# Substitutions in a nanobody designed against chromosomal protein MC1

Target, chromosomal protein MC1: SNTRNFVLRDEEGNEHGVFTGKQPRQAALKAANRGDGTKSNPDVIRLRERGTKKVHVFKAWKEMVEAPKNRPDWMPEKISKPFVKKEKIEKIE

Starting nanobody, numbered sequentially along the chain: EVQLVESGGGLVQTGDSLRLSCAASGSTSIINSMAWFRQAPGKQRELVARVNKYGNTDYADFAKVRFTISRDTAKQTVYLQMSSLRPEDTAVYYCAVMTILSDYWGQGTQVTVSS

Predicted starting complex, target first:
């Protein structure tokens, strides 16, 4: 399997469960969708890949966007869409 | 993981007030928002009110005047103050915590408002 496991780190360095995904960006998008970041005031998401000392750091936010024109009838005209931007990779001791 | 302990439900009369409480423990540093939902028999679960980690609130239309959500950060507890209760407020009320990872739900507490 090419699914990878990422633990969420808070600002104090405590780790809180596991996201799965093929790439760290996919895990970060899940976190962005669940948060309240804005483009001007994004959340900071820290994901350490299990088995490594690498911490992927993203800015994460949501914007209201136009729904796809071929949307299902139940979907509203505007939807909340998550965005992330990779900031850096940090290594921990 | 987040653990939730709800309290405060019960049987009351029309016009009464009731305060629901929900205490969160565990991974509270990753909580984005805390909320109350309700589900009446034969109806879909609906949002009552939500408060995020920045203190911004969001209320359902039926709740805007009569209900107040608040959060005690020191106790990691969310409250729903319900005033001027009506029989149509009868429902199971659920505490919910939305974290960066997943949602966590309480067991629900019954609120019954008699005529």
């Amino acid at each position: 399997s090419n699914t990878r496991n990422f633990v969420l780190r808070d600002e104090e360095g405590n780790e809180h469960g596991v996201f799965t995904g093929k790439q760290p960006r996919q895990a970060a998008l899940k976190a962005a969708n669940r948060g309240d970041g804005t483009k001007s005031n994004p959340d900071v998401i820290r994901l350490r890949e299990r088995g490594t000392k690498k911490v992927h750091v993203f800015k994460a936010w949501k914007e209201m966007v136009e729904a796809p024109k071929n949307r299902p009838d139940w979907m509203p005209e505007k939807i909340s869409k998550p965005f992330v931007k990779k900031e850096k990779i940090e290594k921990i001791e | 993981e987040v653990q939730l302990v709800e309290s405060g439900g019960g049987l009351v009369q029309t016009g009464d007030s009731l305060r629901l409480s929900c205490a969160a423990s565990g991974s509270t540093s990753i909580i984005n928002s805390m909320a109350w939902f309700r589900q009446a028999p034969g109806k879909q679960r609906e949002l009552v009110a939500r408060v995020n980690k920045y203190g911004n609130t969001d209320y359902a239309d039926f709740a805007k005047v009569r209900f107040t959500i608040s959060r005690d950060t020191a106790k990691q507890t969310v409250y729903l103050q319900m005033s001027s209760l009506r029989p149509e407020d009868t429902a199971v009320y659920y505490c919910a915590v939305m974290t960066i990872l997943s949602d966590y739900w309480g067991q629900g507490t019954q609120v019954t408002v008699s005529s």

All structures and outcomes described here were computed, and none rests on a binding measurement.

1. The first mutant changed Leu101 to Phe in CDR3 of the starting design, which served as the initial reference. The leucine lay against target His16, Gly17 and Phe19, and its backbone hydrogen-bonded to target Arg34. The substitution was predicted to be damaging. No reliable binding mode emerged, so contacts could not explain the result, although the larger ring may have been hard to accommodate in this version of the loop.

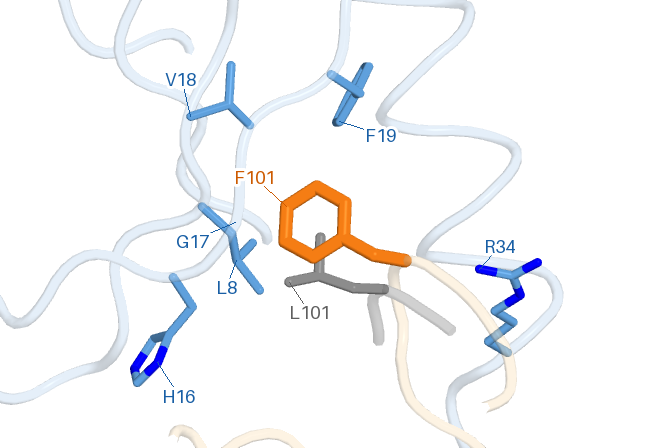
Leu101 to Phe near target His16, Gly17, Phe19 and Arg34, with the old side chain in gray, the new one in orange and target residues in blue. Only one of the repeated predictions is pictured each time, with dashes for its possible hydrogen bonds; the description keeps to bonds found in a majority of the models.

2. Asn32 to Leu in CDR1 was combined with Ile100 to Met in CDR3. Asn32 hydrogen-bonded to the backbone of target Arg34, while Ile100 touched target Leu8, Phe19 and Ala31. The pair was predicted to be tolerated, with no clear gain, and the reference was kept. Leu32 replaced the hydrogen bond with packing against target Arg34 and Gly35, and Met100 exchanged target Phe19 for Ile45. Binder Leu101 lost its His16 contact and its backbone bond to Arg34. Gains and losses may have balanced, but the separate effects were unresolved.

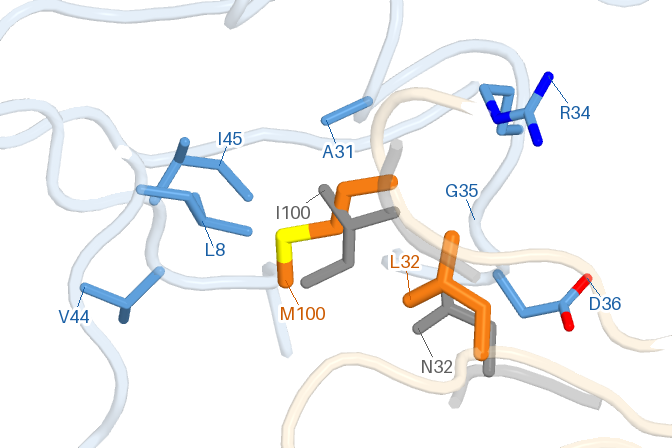
Asn32 to Leu and Ile100 to Met, with target Leu8, Ala31, Arg34, Gly35 and Ile45.

3. In CDR2, Lys53 formed a salt bridge with target Asp43. Changing Lys53 to Asp was predicted to be damaging, and the mutant could not be placed on the target with confidence. The charge reversal probably replaced an attraction with repulsion between carboxylates.

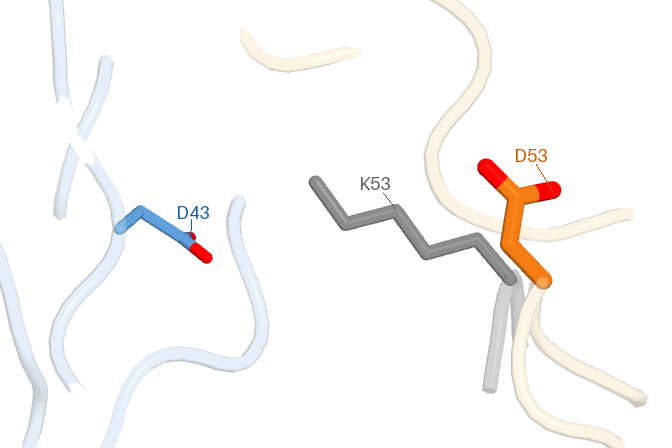
Lys53 to Asp beside target Asp43, with the mutant laid onto the reference pose.

4. Ile100 to Tyr altered the CDR3 residue that met target Leu8, Phe19 and Ala31 and bonded to target Arg34 through its backbone. This mutant was predicted to be highly advantageous and became the reference. Tyr100 kept the backbone bond, contacted target Leu8, Ala31, Gly35 and Ile45, and added a hydrogen bond to target Asp43. Its Phe19 contact lapsed, as did the links from binder Leu101 to His16 and Arg34. Tyrosine appeared to suit the site because its ring could cover the nonpolar surface between helix and strands while its hydroxyl reached a carboxylate.

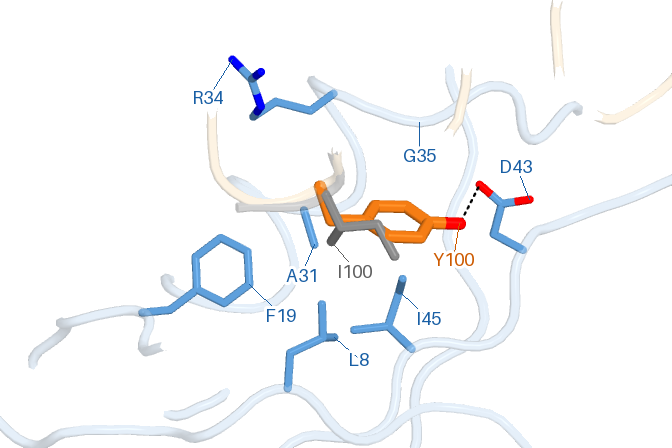
Ile100 to Tyr among target Leu8, Phe19, Ala31, Gly35, Asp43 and Ile45.

5. The next mutant changed Asp103 to Gly, at a CDR3 position that formed a salt bridge with target Arg34. The predicted effect was severely damaging. Gly103 made no persistent contact, and binder Thr99 and Ser102 lost their backbone hydrogen bonds to Arg34. New packing of binder Asn32 against target Gly35, and of Leu101 against His16, did not compensate. The aspartate probably held the arginine where the loop backbone could engage it, and glycine may also have loosened the loop.

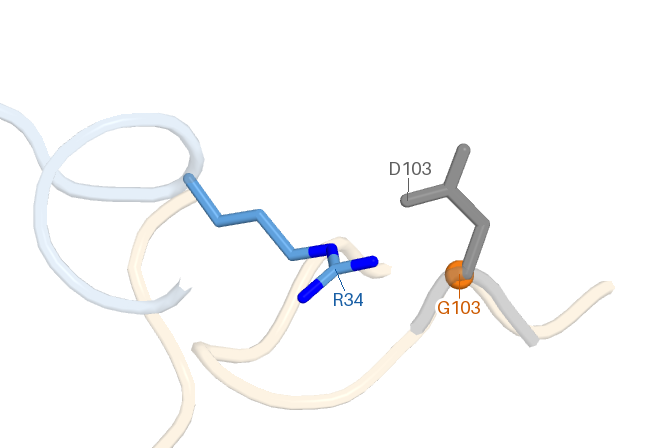
Asp103 to Gly beside target Arg34.

6. Ser27 in CDR1 rested against target His16 and hydrogen-bonded to it. Ser27 to Glu was predicted to be advantageous and was carried forward. Glu27 made the same kinds of contact, while binder Lys53 gained packing against target Asp36 and Leu101 regained target His16. A carboxylate may be a better partner for histidine than a short hydroxyl side chain, although the local contacts alone did not explain the gain.

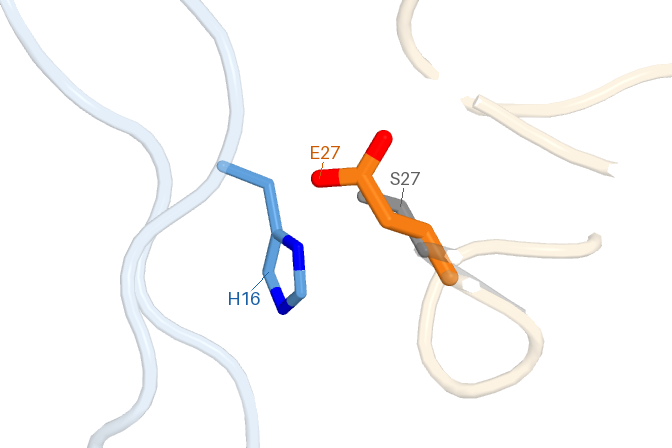
Ser27 to Glu beside target His16.

7. Tyr54 to Asn was tested in CDR2, where the tyrosine lay against target Asp36 and hydrogen-bonded to target Asp43. The mutant was predicted to be damaging. Asn54 only grazed target Asp36 and Asn41, and neighbouring Lys53 lost its packing against Asp36. Asparagine can donate a hydrogen bond, but it was probably too short to reach Asp43.

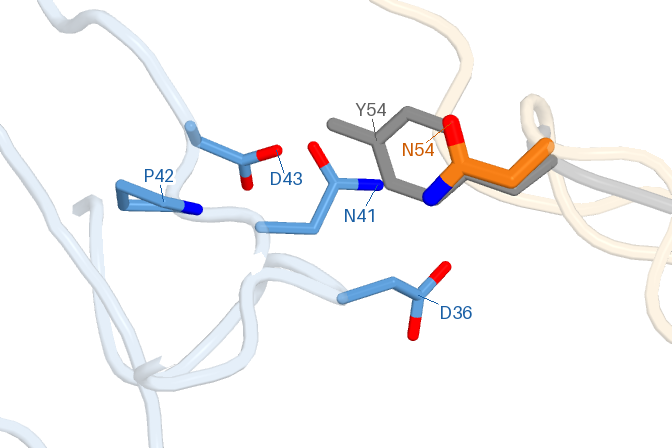
Tyr54 to Asn near target Asp36, Asn41, Pro42 and Asp43.

8. Tyr54 to Leu placed an aliphatic side chain at the same position, where the reference engaged target Asp36 and Asp43. This too was predicted to be damaging. Leu54 made only marginal contact with target Asp36 and Asn41, and binder Lys53 again lost its Asp36 packing. Together, these mutants suggested that this acidic patch called for both reach and a hydrogen-bond donor.

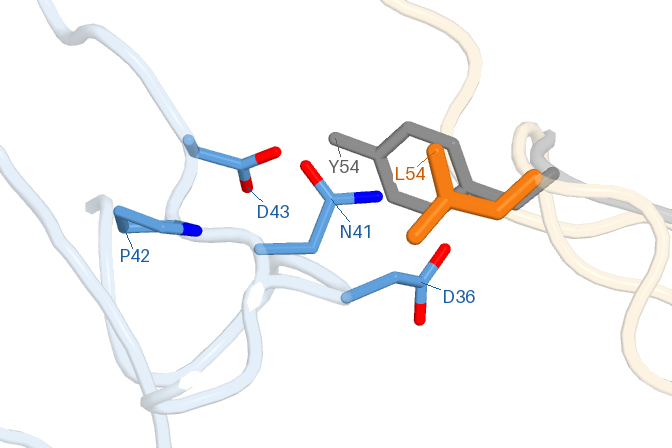
Tyr54 to Leu near target Asp36, Asn41, Pro42 and Asp43.

9. Tyr100 to Leu replaced the ring that spanned target Leu8, Ala31, Gly35 and Ile45, along with the hydroxyl bonded to target Asp43. It was predicted to be severely damaging. Leu100 retained only the Leu8 contact and the backbone bond to target Arg34. Binder Leu101 gained contact with Leu8, while Lys53 lost its packing against target Asp36. Hydrophobicity alone seemed insufficient, since the smaller side chain left much of the site uncovered and Asp43 out of reach.

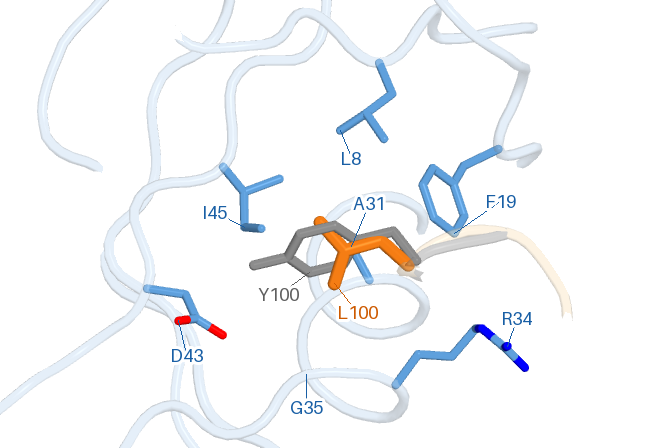
Tyr100 to Leu among target Leu8, Ala31, Arg34, Gly35, Asp43 and Ile45.

10. Ser33 in CDR1 made only glancing contact with target Asp36. For Ser33 to Gly, the predicted effect was damaging. Gly33 had no lasting target contact, and binder Lys53 no longer packed against Asp36. So small a direct loss explained little, and added backbone flexibility may have contributed.

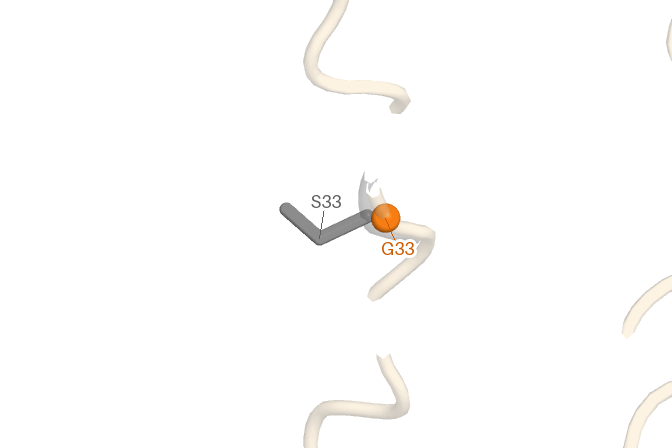
Ser33 to Gly, with no target residue close enough to be drawn.

11. Tyr100 to Asn put a small amide in place of the residue that covered target Leu8, Ala31, Gly35 and Ile45 and bonded to target Asp43. The substitution was predicted to be severely damaging. The model yielded no dependable pose, so new contacts could not be assigned. Asparagine presumably offered neither the nonpolar surface nor the length of tyrosine.

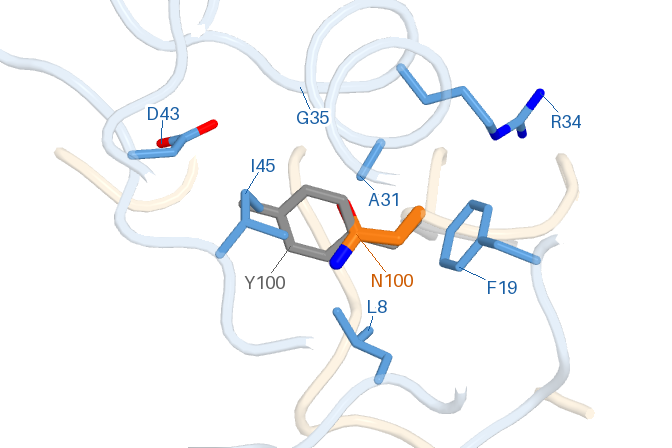
Tyr100 to Asn among target Leu8, Ala31, Gly35, Asp43 and Ile45.

12. Leu101 to Phe was tested again, now in a reference carrying Glu27 and Tyr100. The leucine still touched target His16, Gly17 and Phe19. In this background the substitution was predicted to be advantageous, and the mutant became the reference. Phe101 kept those contacts and extended to target Leu8 and Val18. Binder Tyr100 gained target Phe19 but lost Gly35 and its backbone bond to Arg34. Binder Ser33 formed a hydrogen bond to target Asp36, and Ile30 lost contact with Leu8. The broader ring probably covered this surface more fully. The contrast with mutant 1 suggested that it needed the earlier substitutions, perhaps the adjacent Tyr100, to be seated properly.

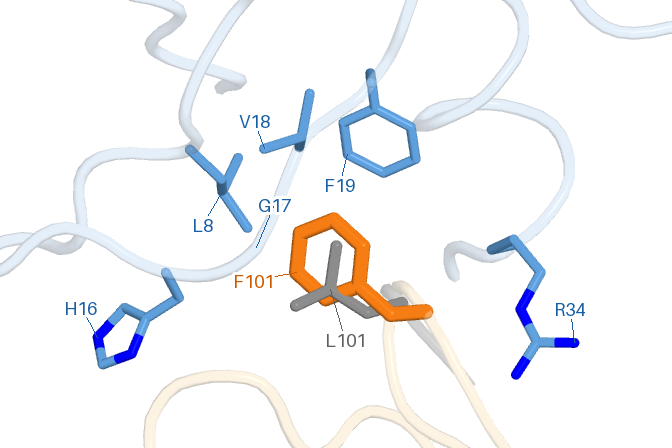
Leu101 to Phe against target Leu8, His16, Gly17, Val18 and Phe19.

13. Asn32 to Gly was paired with Tyr100 to Phe. In the reference, Asn32 bonded to the backbone of target Arg34, and Tyr100 bonded to target Asp43 while contacting Leu8, Phe19, Ala31 and Ile45. The combination was predicted to be severely damaging. Phe100 kept the nonpolar contacts and added target Arg34 and Gly35, including a backbone bond to Arg34, but had no hydroxyl for Asp43. Gly32 merely brushed target Asp36, and binder Lys53 lost a backbone hydrogen bond to that residue. Either substitution could have accounted for the loss.

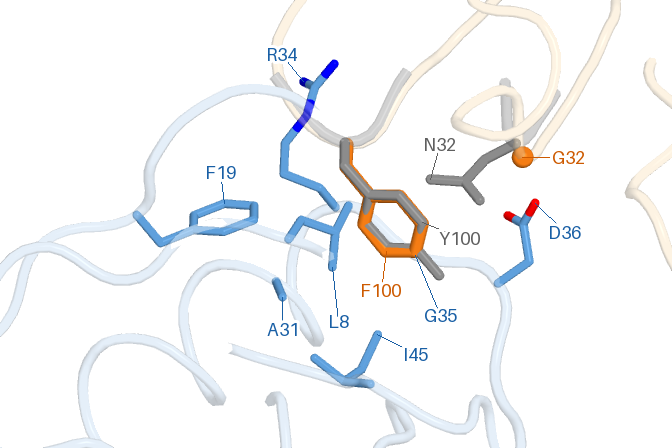
Asn32 to Gly and Tyr100 to Phe, with target Leu8, Phe19, Ala31, Arg34, Asp36 and Ile45.

14. Asn32 to Gly was then tested alone, at the position that bonded to the target Arg34 backbone. It was predicted to be damaging, though less so than the pair. Gly32 again scarcely reached target Asp36 and binder Lys53 lost its backbone bond there, while Tyr100 regained target Gly35. Because Leu32 had been tolerated in mutant 2, the loss of side-chain bulk or loop rigidity may have mattered more than the hydrogen bond. The comparison with mutant 13 also implied that the Tyr100 hydroxyl contributed, at least alongside Gly32.

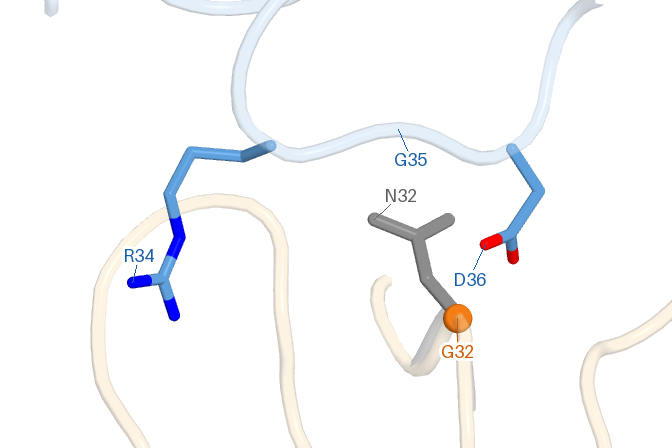
Asn32 to Gly near target Arg34, Gly35 and Asp36.

15. Ile30 to Asp in CDR1 was introduced together with Phe101 to Trp. Both original residues touched target His16, and Phe101 also covered target Leu8, Gly17, Val18 and Phe19. The predicted result was severely damaging, and no trustworthy complex was obtained. Aspartate may have put a charge where nonpolar contact was needed, or tryptophan may have been too large, but neither was tested alone.

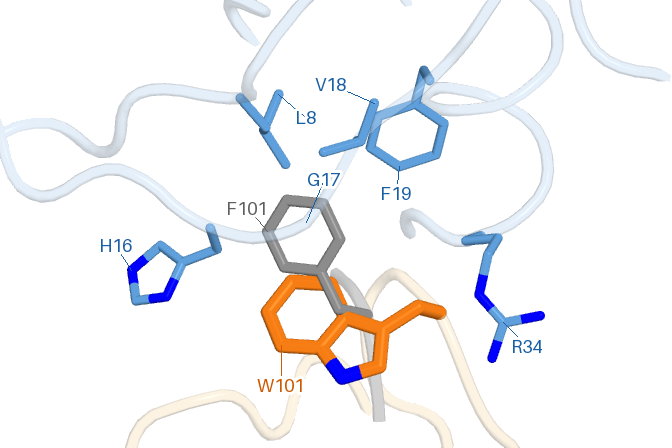
Phe101 to Trp near target Leu8, His16, Gly17, Val18 and Phe19.

16. Tyr54 to Lys introduced a positive charge where the tyrosine contacted target Asp36 and bonded to Asp43. The mutant was predicted to be tolerated, performing much like the reference, which was retained. Lys54 lay against target Asp36 and Asn41, bonded to the Asn41 backbone and formed a salt bridge with Asp43. Binder Tyr100 regained its backbone bond to target Arg34, but Lys53 lost its own salt bridge and Ser33 its bond to Asp36. Lysine apparently supplied the required length and donor, yet took over its neighbour's salt bridge, which may explain the lack of net gain.

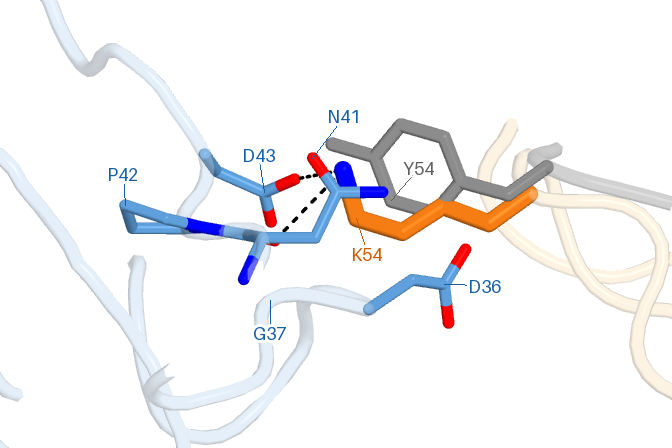
Tyr54 to Lys near target Asp36, Gly37, Asn41, Pro42 and Asp43.

17. Tyr100 to Arg placed a long, charged side chain where tyrosine met target Leu8, Phe19, Ala31, Ile45 and Asp43. This substitution was predicted to be severely damaging. Arg100 formed a salt bridge with Asp43, hydrogen-bonded to target Arg34 and the Ala31 backbone, and still touched Leu8 and Ile45. However, it lost its packing against Phe19 and Ala31, and binder Ser33 and Lys53 lost their contacts with target Asp36. The salt bridge probably could not repay the cost of placing a charge in a largely nonpolar site.

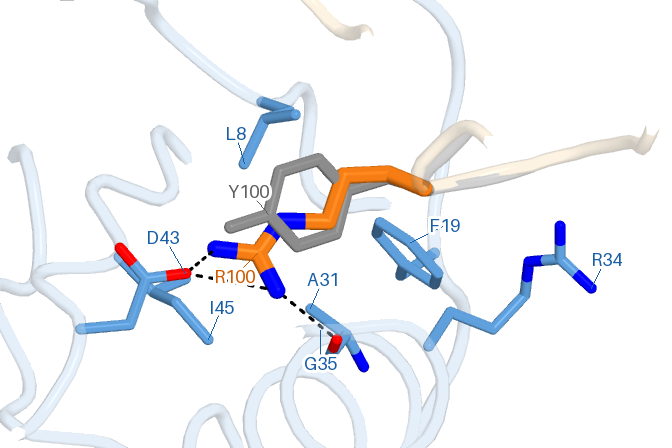
Tyr100 to Arg among target Leu8, Phe19, Ala31, Arg34, Asp43 and Ile45.

18. Ser33 to Glu in CDR1 was combined with Met98 to His in CDR3. Ser33 hydrogen-bonded to target Asp36, whereas Met98 made only slight contact with target Arg34. The pair was predicted to be advantageous and became the reference. His98 lay against Arg34 and hydrogen-bonded to its backbone. Binder Asn32 gained packing against Asp36, and Tyr100 recovered target Gly35 and its backbone bond to Arg34. Glu33, however, sat close to the like-charged Asp36. Closer engagement of Arg34 may have outweighed that repulsion, but neither substitution could be credited separately.

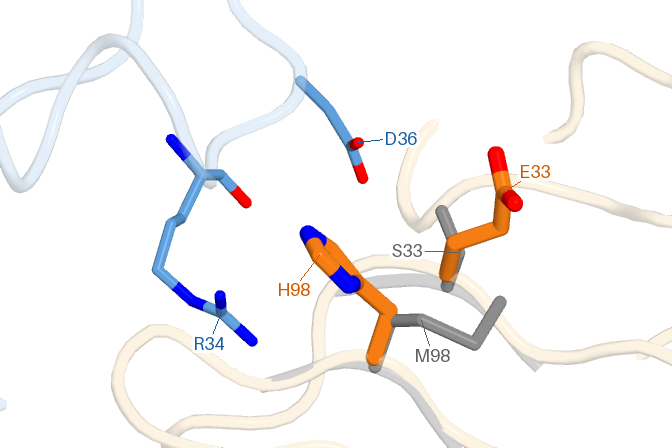
Ser33 to Glu and Met98 to His, with target Arg34 and Asp36.

Mutant 18 was the best design overall. It carried Ser27 to Glu, Ser33 to Glu, Met98 to His, Ile100 to Tyr and Leu101 to Phe. Its interface was modelled with confidence, and it was predicted to be highly advantageous relative to the start.

Final nanobody: EVQLVESGGGLVQTGDSLRLSCAASGETSIINEMAWFRQAPGKQRELVARVNKYGNTDYADFAKVRFTISRDTAKQTVYLQMSSLRPEDTAVYYCAVHTYFSDYWGQGTQVTVSS

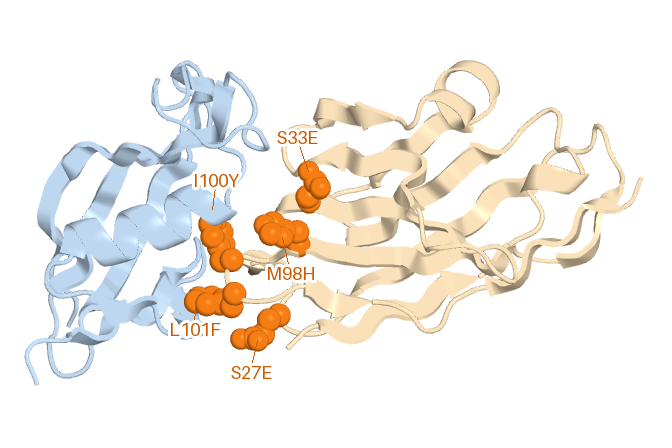
The final complex, with the target in pale blue, the binder in pale orange and side chains that differ from the start as orange spheres.

Overall, the predictions favored aromatic residues in CDR3 against the target's nonpolar surface. Binder position 100 did best with tyrosine, which covered target Leu8, Phe19, Ala31 and Ile45 while bonding to Asp43. Position 101 favored phenylalanine against target Leu8 and His16 through Phe19, but only in the background containing Glu27 and Tyr100.

Around this core, the predictions favored polar partners matched to the target. Target Arg34 was held by binder Asp103 and the CDR3 backbone, with Asn32 and His98 bonding to its main chain. The acidic patch at target Asp36 and Asp43 favored lysine at binder position 53 and a long hydrogen-bond donor, tyrosine or lysine, at 54. Target His16 favored glutamate over serine at binder position 27, with Ser29 and Ile30 alongside.

The predictions argued against leucine, asparagine or arginine at binder position 100, aspartate at 53, shorter side chains at 54, and glycine at 32, 33 or 103. Asp30 with Trp101 was disfavored as a pair, and the value of Glu33 beside target Asp36 remained uncertain.